# Study Guide: What a Small Helical Binder Needs at a Ruminococcus Protein Surface

The target is a conserved domain protein from Ruminococcus, and the sequence used here may be only one domain of it.

Target sequence: MREINWAEPFDKPLSGAAKGVLATMMCLPESDYLTAEELYSRFKADPPMVIDDAIAELMSEDKQFLICVNGRYAVNKMKLLEINTI

The site is a largely greasy groove on target helices, lined by Phe10, Ala17, Ala23 and Cys27, with Trp6 and Phe43 on neighboring loops. Charged and polar groups, including Asp11, Lys19, Arg42, Lys44 and Asp46, sit around it.

The binder is a minibinder of 84 residues.

Starting design: MKKAKEVRKKIIALLESAIKAAKKTDSLAELHYYAFINLRFLNELDEEDKDYFYRQFRTLAESQSAEEIRKFIKAQHEYLKSRL

Here is the predicted structure of the unmutated complex.
């Protein structure tokens, strides 16, 4: 989606794993609202703790690139939408 | 255009680092980050380059093969060098 600010999350202090999880979710629209188990299954070579830590980084107060609704994780489009509507 | 050429050069430098880093890890999350390194500049590329990367993104995001992802990173590098 061309309205998404692709640069914003990649310029933040995030681990490589956190950036990888986010990039994957941004590139697979049907991956919105995934449970933690579904995220683990997309990164089978990574221990679940690595994915949990990545989620925690992305959901931290100063990042908020992921949201959790009813135990399902999604990209925070409100945070990532381009502000060029002004 | 000169601006697109400068963006390609930036991505090429990032990919050279990504190729080296990708050899040191089997983590799929980290490998996906390296393969998507160009996302931060995607909107600055011309339409031909964007089409190349969009065609790759779905396959890459679904891959669970570390070696396939490493090959993809190298392919991106080769593609962009051919566009300088």
């Amino acid at each position: 989606m061309r309205e998404i600010n692709w640069a914003e999350p990649f310029d933040k202090p995030l681990s490589g794993a956190a950036k990888g999880v986010l990039a994957t979710m941004m590139c697979l629209p049907e991956s919105d609202y995934l449970t933690a188990e579904e995220l683990y299954s997309r990164f089978k070579a990574d221990p679940p703790m690595v994915i949990d830590d990545a989620i925690a980084e992305l959901m931290s107060e100063d990042k908020q690139f992921l949201i959790c609704v009813n135990g399902r994780y999604a990209v925070n489009k409100m945070k990532l939408l381009e502000i060029n509507t002004i | 255009m000169k601006k697109a050429k400068e963006v390609r050069k930036k991505i090429i430098a990032l990919l050279e680092s990504a190729i080296k880093a990708a050899k040191k890890t089997d983590s799929l999350a980290e490998l996906h980050y390296y393969a998507f390194i160009n996302l931060r500049f995607l909107n600055e590329l011309d339409e031909e380059d964007k089409d190349y990367f969009y065609r790759q993104f779905r396959t890459l995001a679904e891959s669970q093969s570390a070696e396939e992802i490493r090959k993809f990173i190298k392919a991106q590098h080769e593609y962009l060098k051919s566009r300088l």

Its second helix does most of the work. Leu28, Ala29, His32, Tyr33, Phe36 and Leu39 lie along the target, while Phe57 and Ala61 on the third helix add contacts beside them. The loop residues Ser27 and Gln64 reach polar groups at the edge. Every structure and every binding outcome below is computed, not measured in a laboratory.

## 1. Glutamate in place of Gln64

May I ask you to tell me whether the variant with glutamate in place of Gln64 is predicted to bind the target less or more avidly than the best design so far, which is the starting design?

Prediction: Less avidly, so the starting design stays the best.

Binder Gln64 sits in a loop. Its side chain hydrogen-bonds to the backbone of target Ser41, and it packs against target Lys44. Glu64 forms a salt bridge with Lys44 instead, and binder Phe36 gains contact with target Thr24. Opposite charges suit each other, but the new attraction probably does not repay the lost hydrogen bond to Ser41.

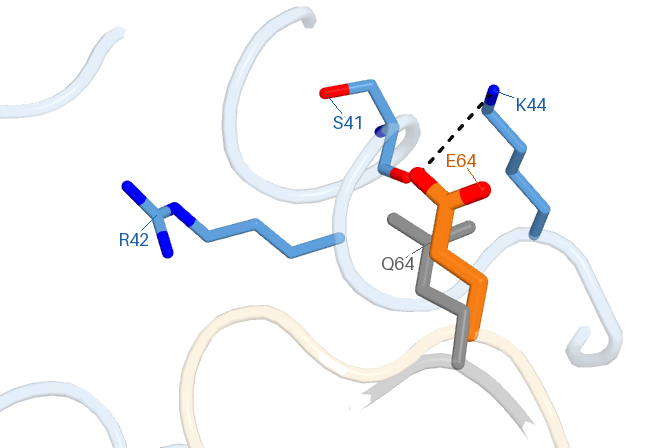
Close-up of glutamate in place of Gln64, with the old side chain in gray, the new one in orange and target residues Ser41, Arg42 and Lys44 in blue. Dashes in these pictures mark polar contacts in a single prediction; only those that persist from model to model count as bonds in the text.

## 2. Alanine in place of Tyr33, leucine in place of Arg40, aspartate in place of Tyr54

What happens to predicted binding if we go with alanine in place of Tyr33, leucine in place of Arg40 and aspartate in place of Tyr54 together?

Prediction: Binding gets weaker, and the best design so far is unchanged.

On the second helix, Tyr33 packs against target Phe10, Gly16 and Lys19, and Arg40 rests on target Ala7. Tyr54, on the third helix, has no lasting target contact. The model cannot place the variant reliably, so its new contacts cannot be read. Losing the large aromatic ring at 33 is a plausible part of the cost, but the three substitutions are not separated here.

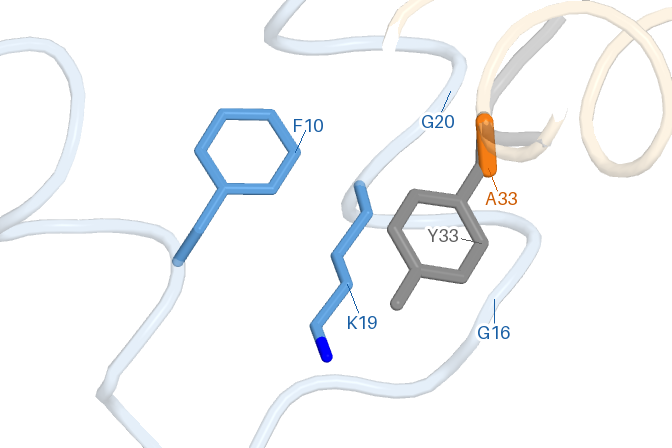
Close-up of alanine in place of Tyr33, with target residues Phe10, Gly16, Lys19 and Gly20 drawn.

## 3. Histidine in place of Ser27

What is the likely effect of histidine in place of Ser27 on predicted binding?

Prediction: Likely no real change, and the starting design remains the best design so far.

Ser27 lies in the loop just before the second helix, where it hydrogen-bonds to target Asp46. His27 still meets Asp46, but by packing against it. One contact with the same residue replaces another, which may be why the predicted result barely moves.

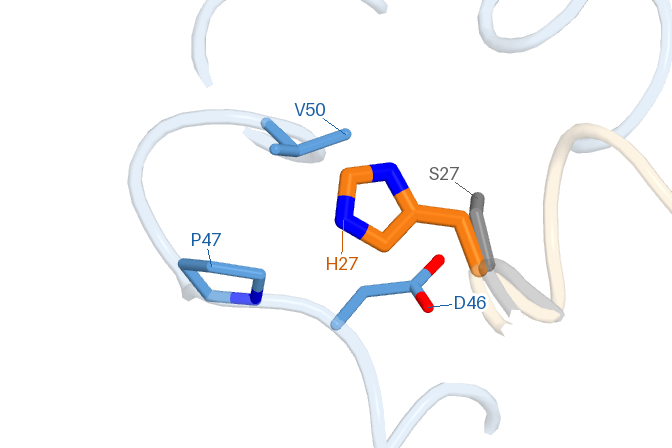
Close-up of histidine in place of Ser27, with target residues Asp46, Pro47 and Val50 drawn.

## 4. Methionine in place of Arg40

Does the variant with methionine in place of Arg40 still hold onto the target as well as before, according to the model?

Prediction: Yes, about as well, so the best design so far does not change.

Arg40, on the second helix, packs against target Ala7. Met40 packs against target Phe10 instead. Methionine is uncharged and greasy, which suits an aromatic neighbor, and this probably offsets the contact given up at Ala7.

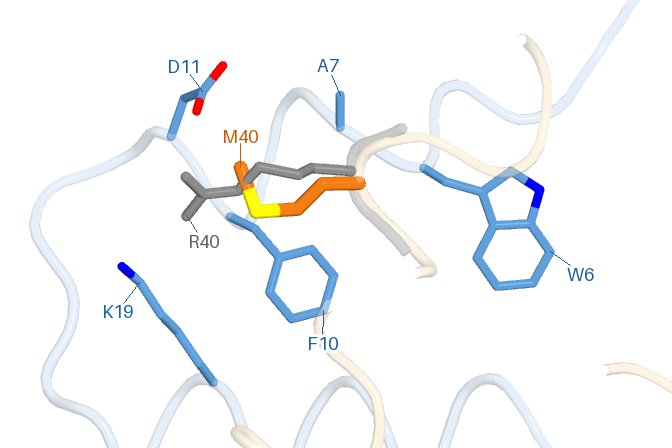
Close-up of methionine in place of Arg40, with target residues Trp6, Ala7, Phe10, Asp11 and Lys19 drawn.

## 5. Phenylalanine in place of Ala29

What is the net effect on predicted binding when the best design so far is altered to carry phenylalanine in place of Ala29?

Prediction: A large net loss in binding, and the starting design is kept.

Ala29 is near the beginning of the second helix. It packs against target Ala17 and Phe43, and its backbone hydrogen-bonds to target Asp46. With Phe29 the model finds no dependable placement. Phenylalanine is far bulkier than alanine, so it probably does not fit where the two proteins meet this closely.

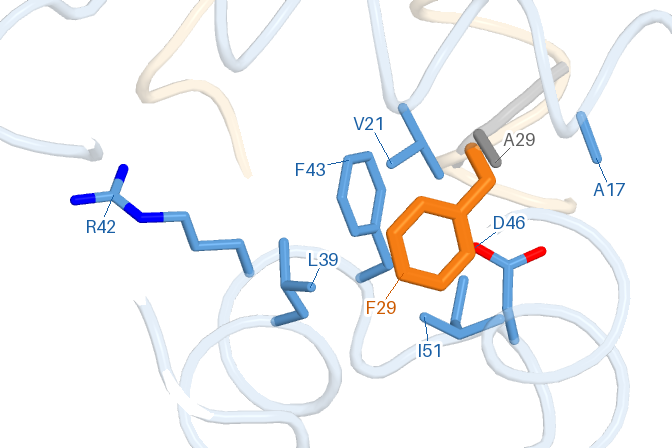
Close-up of phenylalanine in place of Ala29, laid onto the earlier design's pose, with target residues Ala17, Val21, Leu39, Arg42, Phe43, Asp46 and Ile51 drawn.

## 6. Asparagine in place of Glu30, lysine in place of His32, glutamate in place of Arg58

May I ask you to tell me whether the variant with asparagine in place of Glu30, lysine in place of His32 and glutamate in place of Arg58 is predicted to bind less or more avidly than the best design so far?

Prediction: Much more avidly, so this variant becomes the best design so far.

Glu30 only packs against target Ala17, whereas the side chain of Asn30 hydrogen-bonds to that residue's backbone. His32 packs against target Gly20 and Phe43 and hydrogen-bonds to Thr24, while Lys32 makes only faint contacts in that area. On the third helix, Arg58 has slight contact with target Cys27 and Pro29, and Glu58 packs more firmly on Pro29. Binder Ala61 also gains Cys27, and Arg40 loses Ala7. The new hydrogen bond may help, but the gain belongs to the set, not to any one substitution.

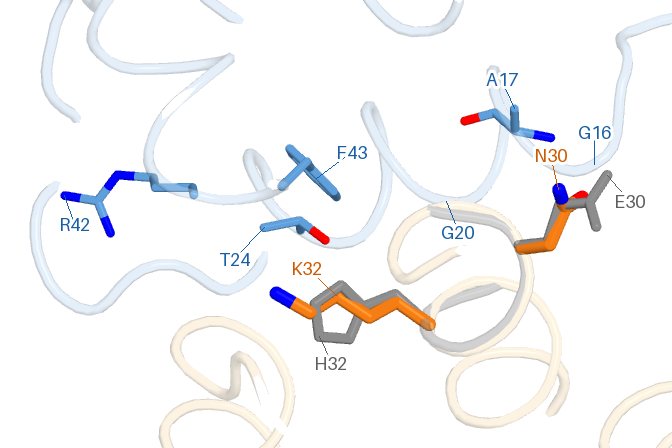
Close-up of lysine in place of His32 and asparagine in place of Glu30, with target residues Gly16, Ala17, Gly20, Thr24, Arg42 and Phe43 drawn.

## 7. Glutamine in place of Arg40

What happens to predicted binding if we go with glutamine in place of Arg40?

Prediction: Nothing really; it is roughly unchanged, and the best design so far stays in place.

In the current best, Arg40 packs against target Phe10 and forms a salt bridge with target Asp11. Gln40 keeps the Phe10 contact but has no charge with which to make the salt bridge. That salt bridge probably contributes little overall, which agrees with the tolerance for methionine here in the starting design.

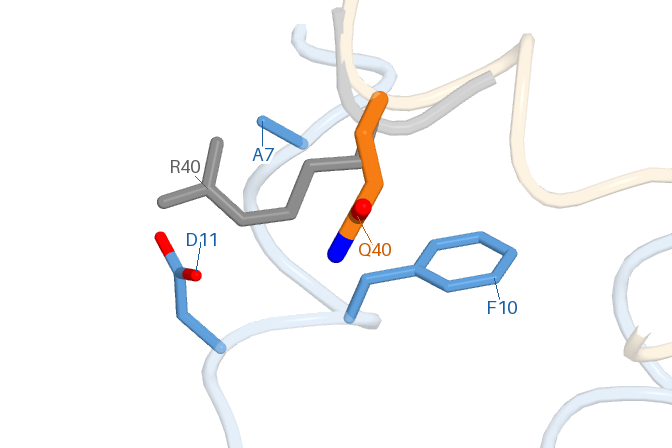
Close-up of glutamine in place of Arg40, with target residues Ala7, Phe10 and Asp11 drawn.

## 8. Phenylalanine in place of Leu39

What is the likely effect of phenylalanine in place of Leu39 on predicted binding?

Prediction: Likely a gain in binding, and this variant is the new best design so far.

Leu39 faces the greasy groove from the second helix, touching target Trp6, Phe10, Ala23 and Cys27. Phe39 keeps all four, adds Met26, and gains a backbone-to-backbone hydrogen bond with Ala7. Elsewhere, Lys32 now packs on Thr24, Ile37 on Phe10 and Tyr54 on Trp6, while Gln64 loses a hydrogen bond to the backbone of Arg42. A larger, aromatic side chain probably fills this greasy surface better.

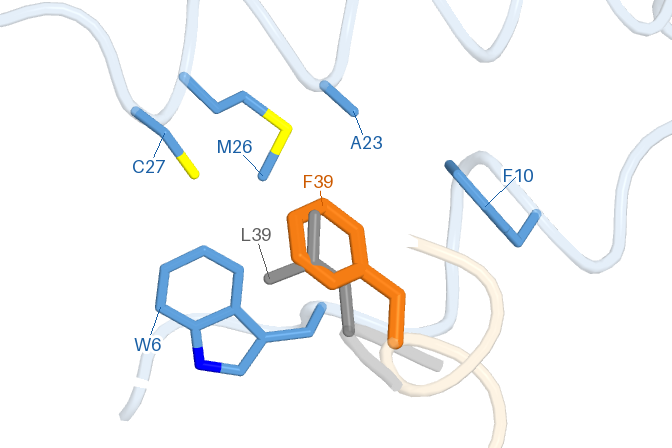
Close-up of phenylalanine in place of Leu39, with target residues Trp6, Phe10, Ala23, Met26 and Cys27 drawn.

## 9. Isoleucine in place of Phe39

Does the variant with isoleucine in place of Phe39 still hold onto the target as well as before, according to the model?

Prediction: No, it holds on much less well, so Phe39 stays in the best design so far.

Ile39 keeps target Trp6 and Phe10 but loses Ala23, Met26, Cys27 and the backbone hydrogen bond with Ala7. Contacts from Lys32 to Thr24, and from Tyr33 and Ile37 to Phe10, disappear too. Arg40 regains Ala7, and Gln64 regains the Arg42 backbone. Isoleucine is greasy but smaller and not aromatic, so it probably covers too little of the groove.

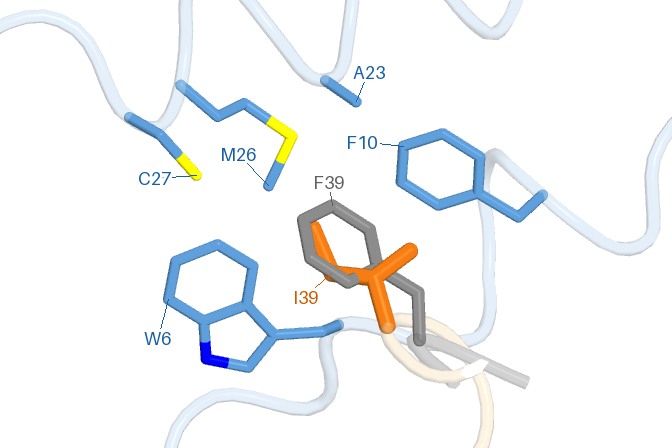
Close-up of isoleucine in place of Phe39, with target residues Trp6, Phe10, Ala23, Met26 and Cys27 drawn.

## 10. Valine in place of Leu28, tryptophan in place of Phe57, leucine in place of Glu58

What is the net effect on predicted binding when the best design so far is altered to carry valine in place of Leu28, tryptophan in place of Phe57 and leucine in place of Glu58?

Prediction: A large net loss in binding, and the best design so far is retained.

Val28 keeps target Phe43 and the backbone hydrogen bond to Asp46 but loses Ala45. On the third helix, Phe57 packs against Trp6 and Cys27, while Trp57 has only faint contact with Cys27. Glu58 packs on Pro29, and Leu58 merely grazes Cys27. Lys32, Ile37 and Phe39 each lose a contact as well. Larger is evidently not always better, though this set cannot say which substitution costs most.

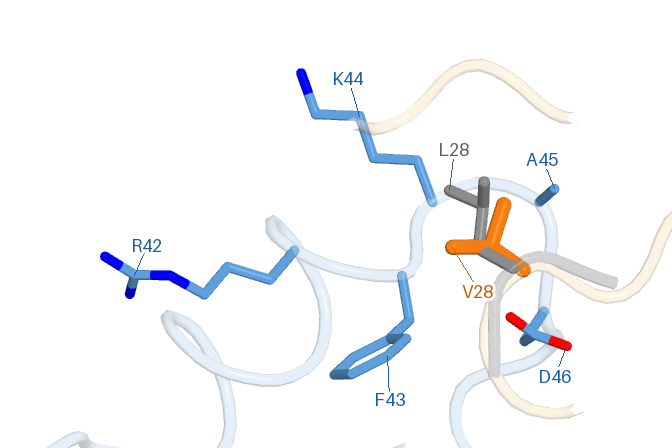
Close-up of valine in place of Leu28, with target residues Arg42, Phe43, Lys44, Ala45 and Asp46 drawn.

## 11. Histidine in place of Asn30, tryptophan in place of Phe36, glutamine in place of Ala61

May I ask you to tell me whether the variant with histidine in place of Asn30, tryptophan in place of Phe36 and glutamine in place of Ala61 is predicted to bind less or more avidly than the best design so far?

Prediction: Much less avidly, so the best design so far is unchanged.

His30 packs against target Gly16 and Ala17 but gives up the hydrogen bond to Ala17's backbone. Trp36 keeps Phe36's contacts with Ala23 and Cys27. On the third helix, Gln61 holds only target Leu28, where Ala61 also touches Thr24 and Cys27. Lys32, Ile37 and Phe39 each lose a contact too. Polar glutamine may suit these greasy neighbors poorly, but the blame cannot be divided among the three.

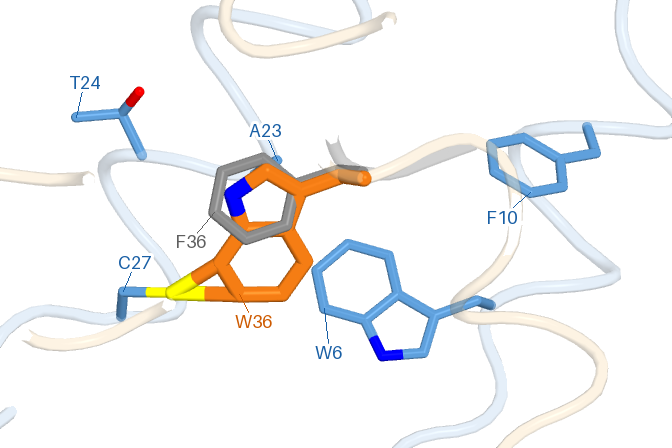
Close-up of tryptophan in place of Phe36, with target residues Trp6, Phe10, Ala23, Thr24 and Cys27 drawn.

## 12. Arginine in place of Asn43

What happens to predicted binding if we go with arginine in place of Asn43?

Prediction: Binding gets much weaker, and Asn43 remains in the best design so far.

Asn43, toward the end of the second helix, uses its side chain to hydrogen-bond to the backbone of target Ile4. Arg43 bonds to target Asn5 instead. Lys32 loses Thr24 and Ile37 loses Phe10, both contacts made elsewhere on the helix. Arginine's greater size and charge may disturb the fit, but the contacts do not fully explain so large a drop.

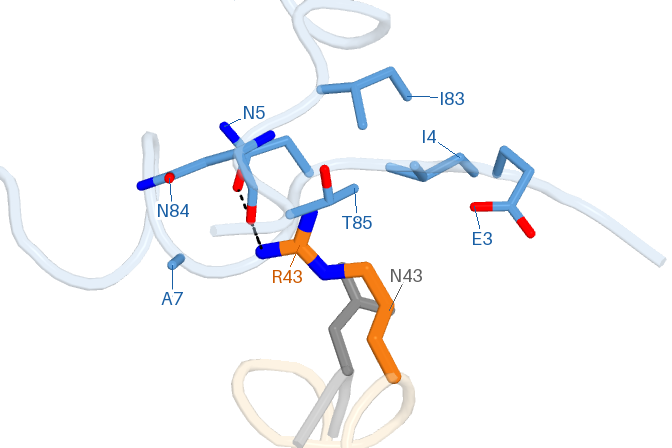
Close-up of arginine in place of Asn43, with target residues Glu3, Ile4, Asn5, Ala7, Ile83, Asn84 and Thr85 drawn.

## 13. Isoleucine in place of Ala29

What is the likely effect of isoleucine in place of Ala29 on predicted binding?

Prediction: Likely a large loss in binding, so Ala29 stays in the best design so far.

Ile29 keeps target Ala17, Phe43 and the backbone hydrogen bond to Asp46, and it adds packing on Val21, Asp46 and Ile51. Asn43 and Glu62 gain contacts too, while Asn30 loses its bond to Ala17's backbone. A tally of contacts would not foretell this result. As with phenylalanine here, the likeliest reason is too much bulk in a tight place.

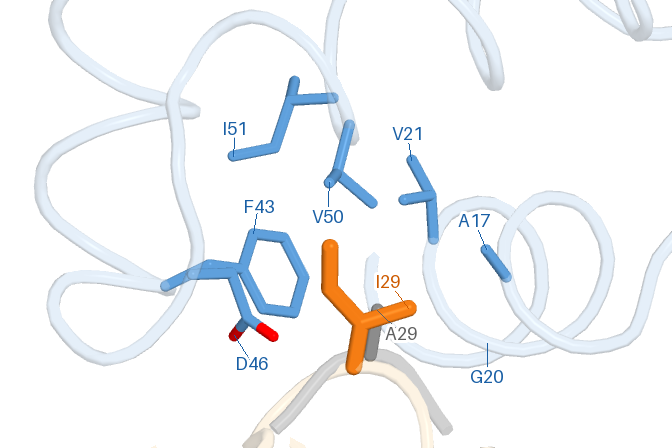
Close-up of isoleucine in place of Ala29, with target residues Ala17, Gly20, Val21, Phe43, Asp46, Val50 and Ile51 drawn.

## 14. Glutamine in place of Leu28, asparagine in place of Tyr33, valine in place of Leu42

Does the variant with glutamine in place of Leu28, asparagine in place of Tyr33 and valine in place of Leu42 still hold onto the target as well as before, according to the model?

Prediction: No, it holds on much less well, and the best design so far is kept.

Gln28 keeps Leu28's contacts and adds side-chain hydrogen bonds to the backbones of target Lys44 and Ala45. Asn33 loses Phe10 while keeping Gly16 and Lys19, and Val42 loses Leu42's contact with Trp6. Lys32, Ile37 and Phe39 each lose a contact as well. Reduced greasy and aromatic contact probably outweighs the added hydrogen bonds, though the three effects remain mixed.

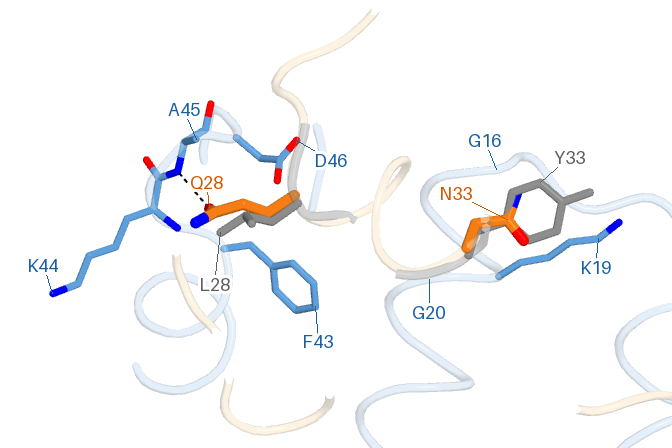
Close-up of glutamine in place of Leu28 and asparagine in place of Tyr33, with target residues Gly16, Lys19, Gly20, Phe43, Lys44, Ala45 and Asp46 drawn.

## 15. Alanine in place of Phe57

What is the net effect on predicted binding when the best design so far is altered to carry alanine in place of Phe57?

Prediction: A net loss in binding, so Phe57 is retained in the best design so far.

Phe57 packs against target Trp6 and Cys27 from the third helix; Ala57 reaches only Cys27. Tyr54 gains a hydrogen bond to Trp6, and Asn30 and Gln64 gain contacts, but Lys32, Tyr33 and Ile37 each lose one. Alanine is probably too small to replace the ring against Trp6.

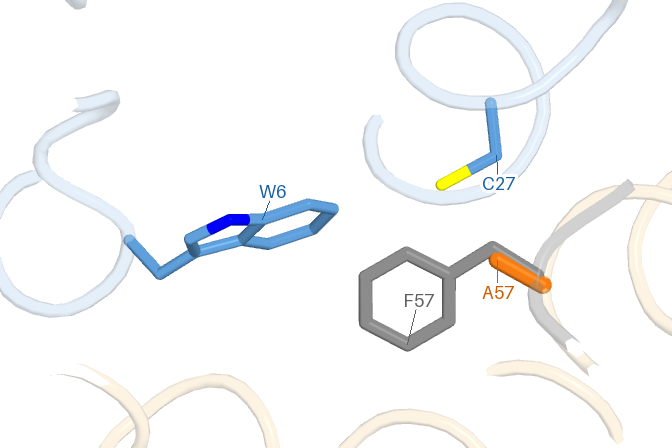
Close-up of alanine in place of Phe57, with target residues Trp6 and Cys27 drawn.

## 16. Valine in place of Leu28

May I ask you to tell me whether the variant with valine in place of Leu28, on its own, is predicted to bind less or more avidly than the best design so far?

Prediction: Less avidly, and the best design so far stands.

Val28 keeps target Phe43 and the backbone hydrogen bond to Asp46 but loses Ala45. Lys32 and Ile37 again lose Thr24 and Phe10. Valine is greasy like leucine but shorter, which probably explains the missing contact. Made alone, this substitution suggests that Leu28 matters in its own right.

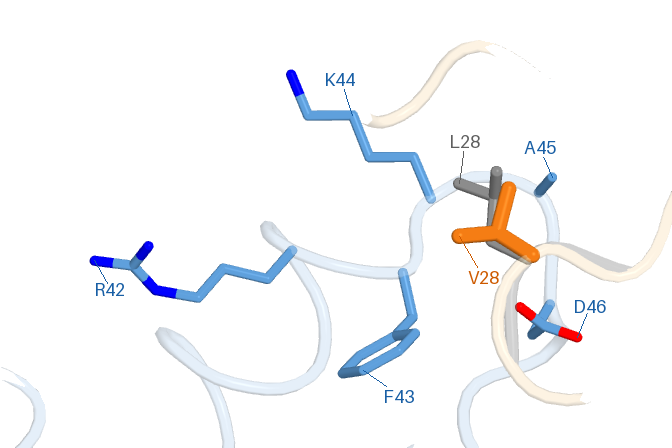
Close-up of valine in place of Leu28, with target residues Arg42, Phe43, Lys44, Ala45 and Asp46 drawn.

## The overall best design

The overall best is the starting design with Asn30, Lys32, Phe39 and Glu58. It is predicted to bind far better than the start, and its modelled interface is confident.

Final design: MKKAKEVRKKIIALLESAIKAAKKTDSLANLKYYAFINFRFLNELDEEDKDYFYRQFETLAESQSAEEIRKFIKAQHEYLKSRL

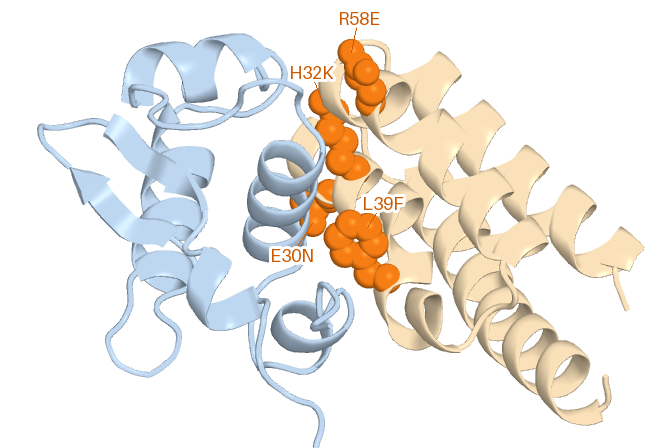
The whole final complex, with the target in pale blue, the binder in pale orange and the side chains that differ from the start as orange spheres.

## What this target wants from a binder

The predictions favor a second helix that presses a greasy face into the groove. Position 39 is the clearest lesson: phenylalanine beats leucine and far outperforms isoleucine against Trp6, Phe10, Ala23, Met26 and Cys27. Position 28 favors leucine over valine. Position 57 favors phenylalanine over alanine, and tryptophan looks unpromising there, though it was tried only alongside other substitutions.

Position 29 should stay small, since both phenylalanine and isoleucine are predicted to cost a great deal. Position 43 favors asparagine over arginine, and position 64 favors glutamine over glutamate, even though glutamate gains a salt bridge.

Some lessons are less certain. Asparagine at 30, lysine at 32 and glutamate at 58 do well as a set, with no separate credit. Tyrosine at 33, phenylalanine at 36, alanine at 61 and leucine at 42 are sensible to keep, but their replacements were only tried in company. Positions 27 and 40 appear tolerant: histidine does about as well as serine at 27, and methionine or glutamine about as well as arginine at 40.

What to avoid is bulk at 29, a smaller side chain at 28, 39 or 57, and the assumption that an extra contact, hydrogen bond or salt bridge must mean stronger predicted binding.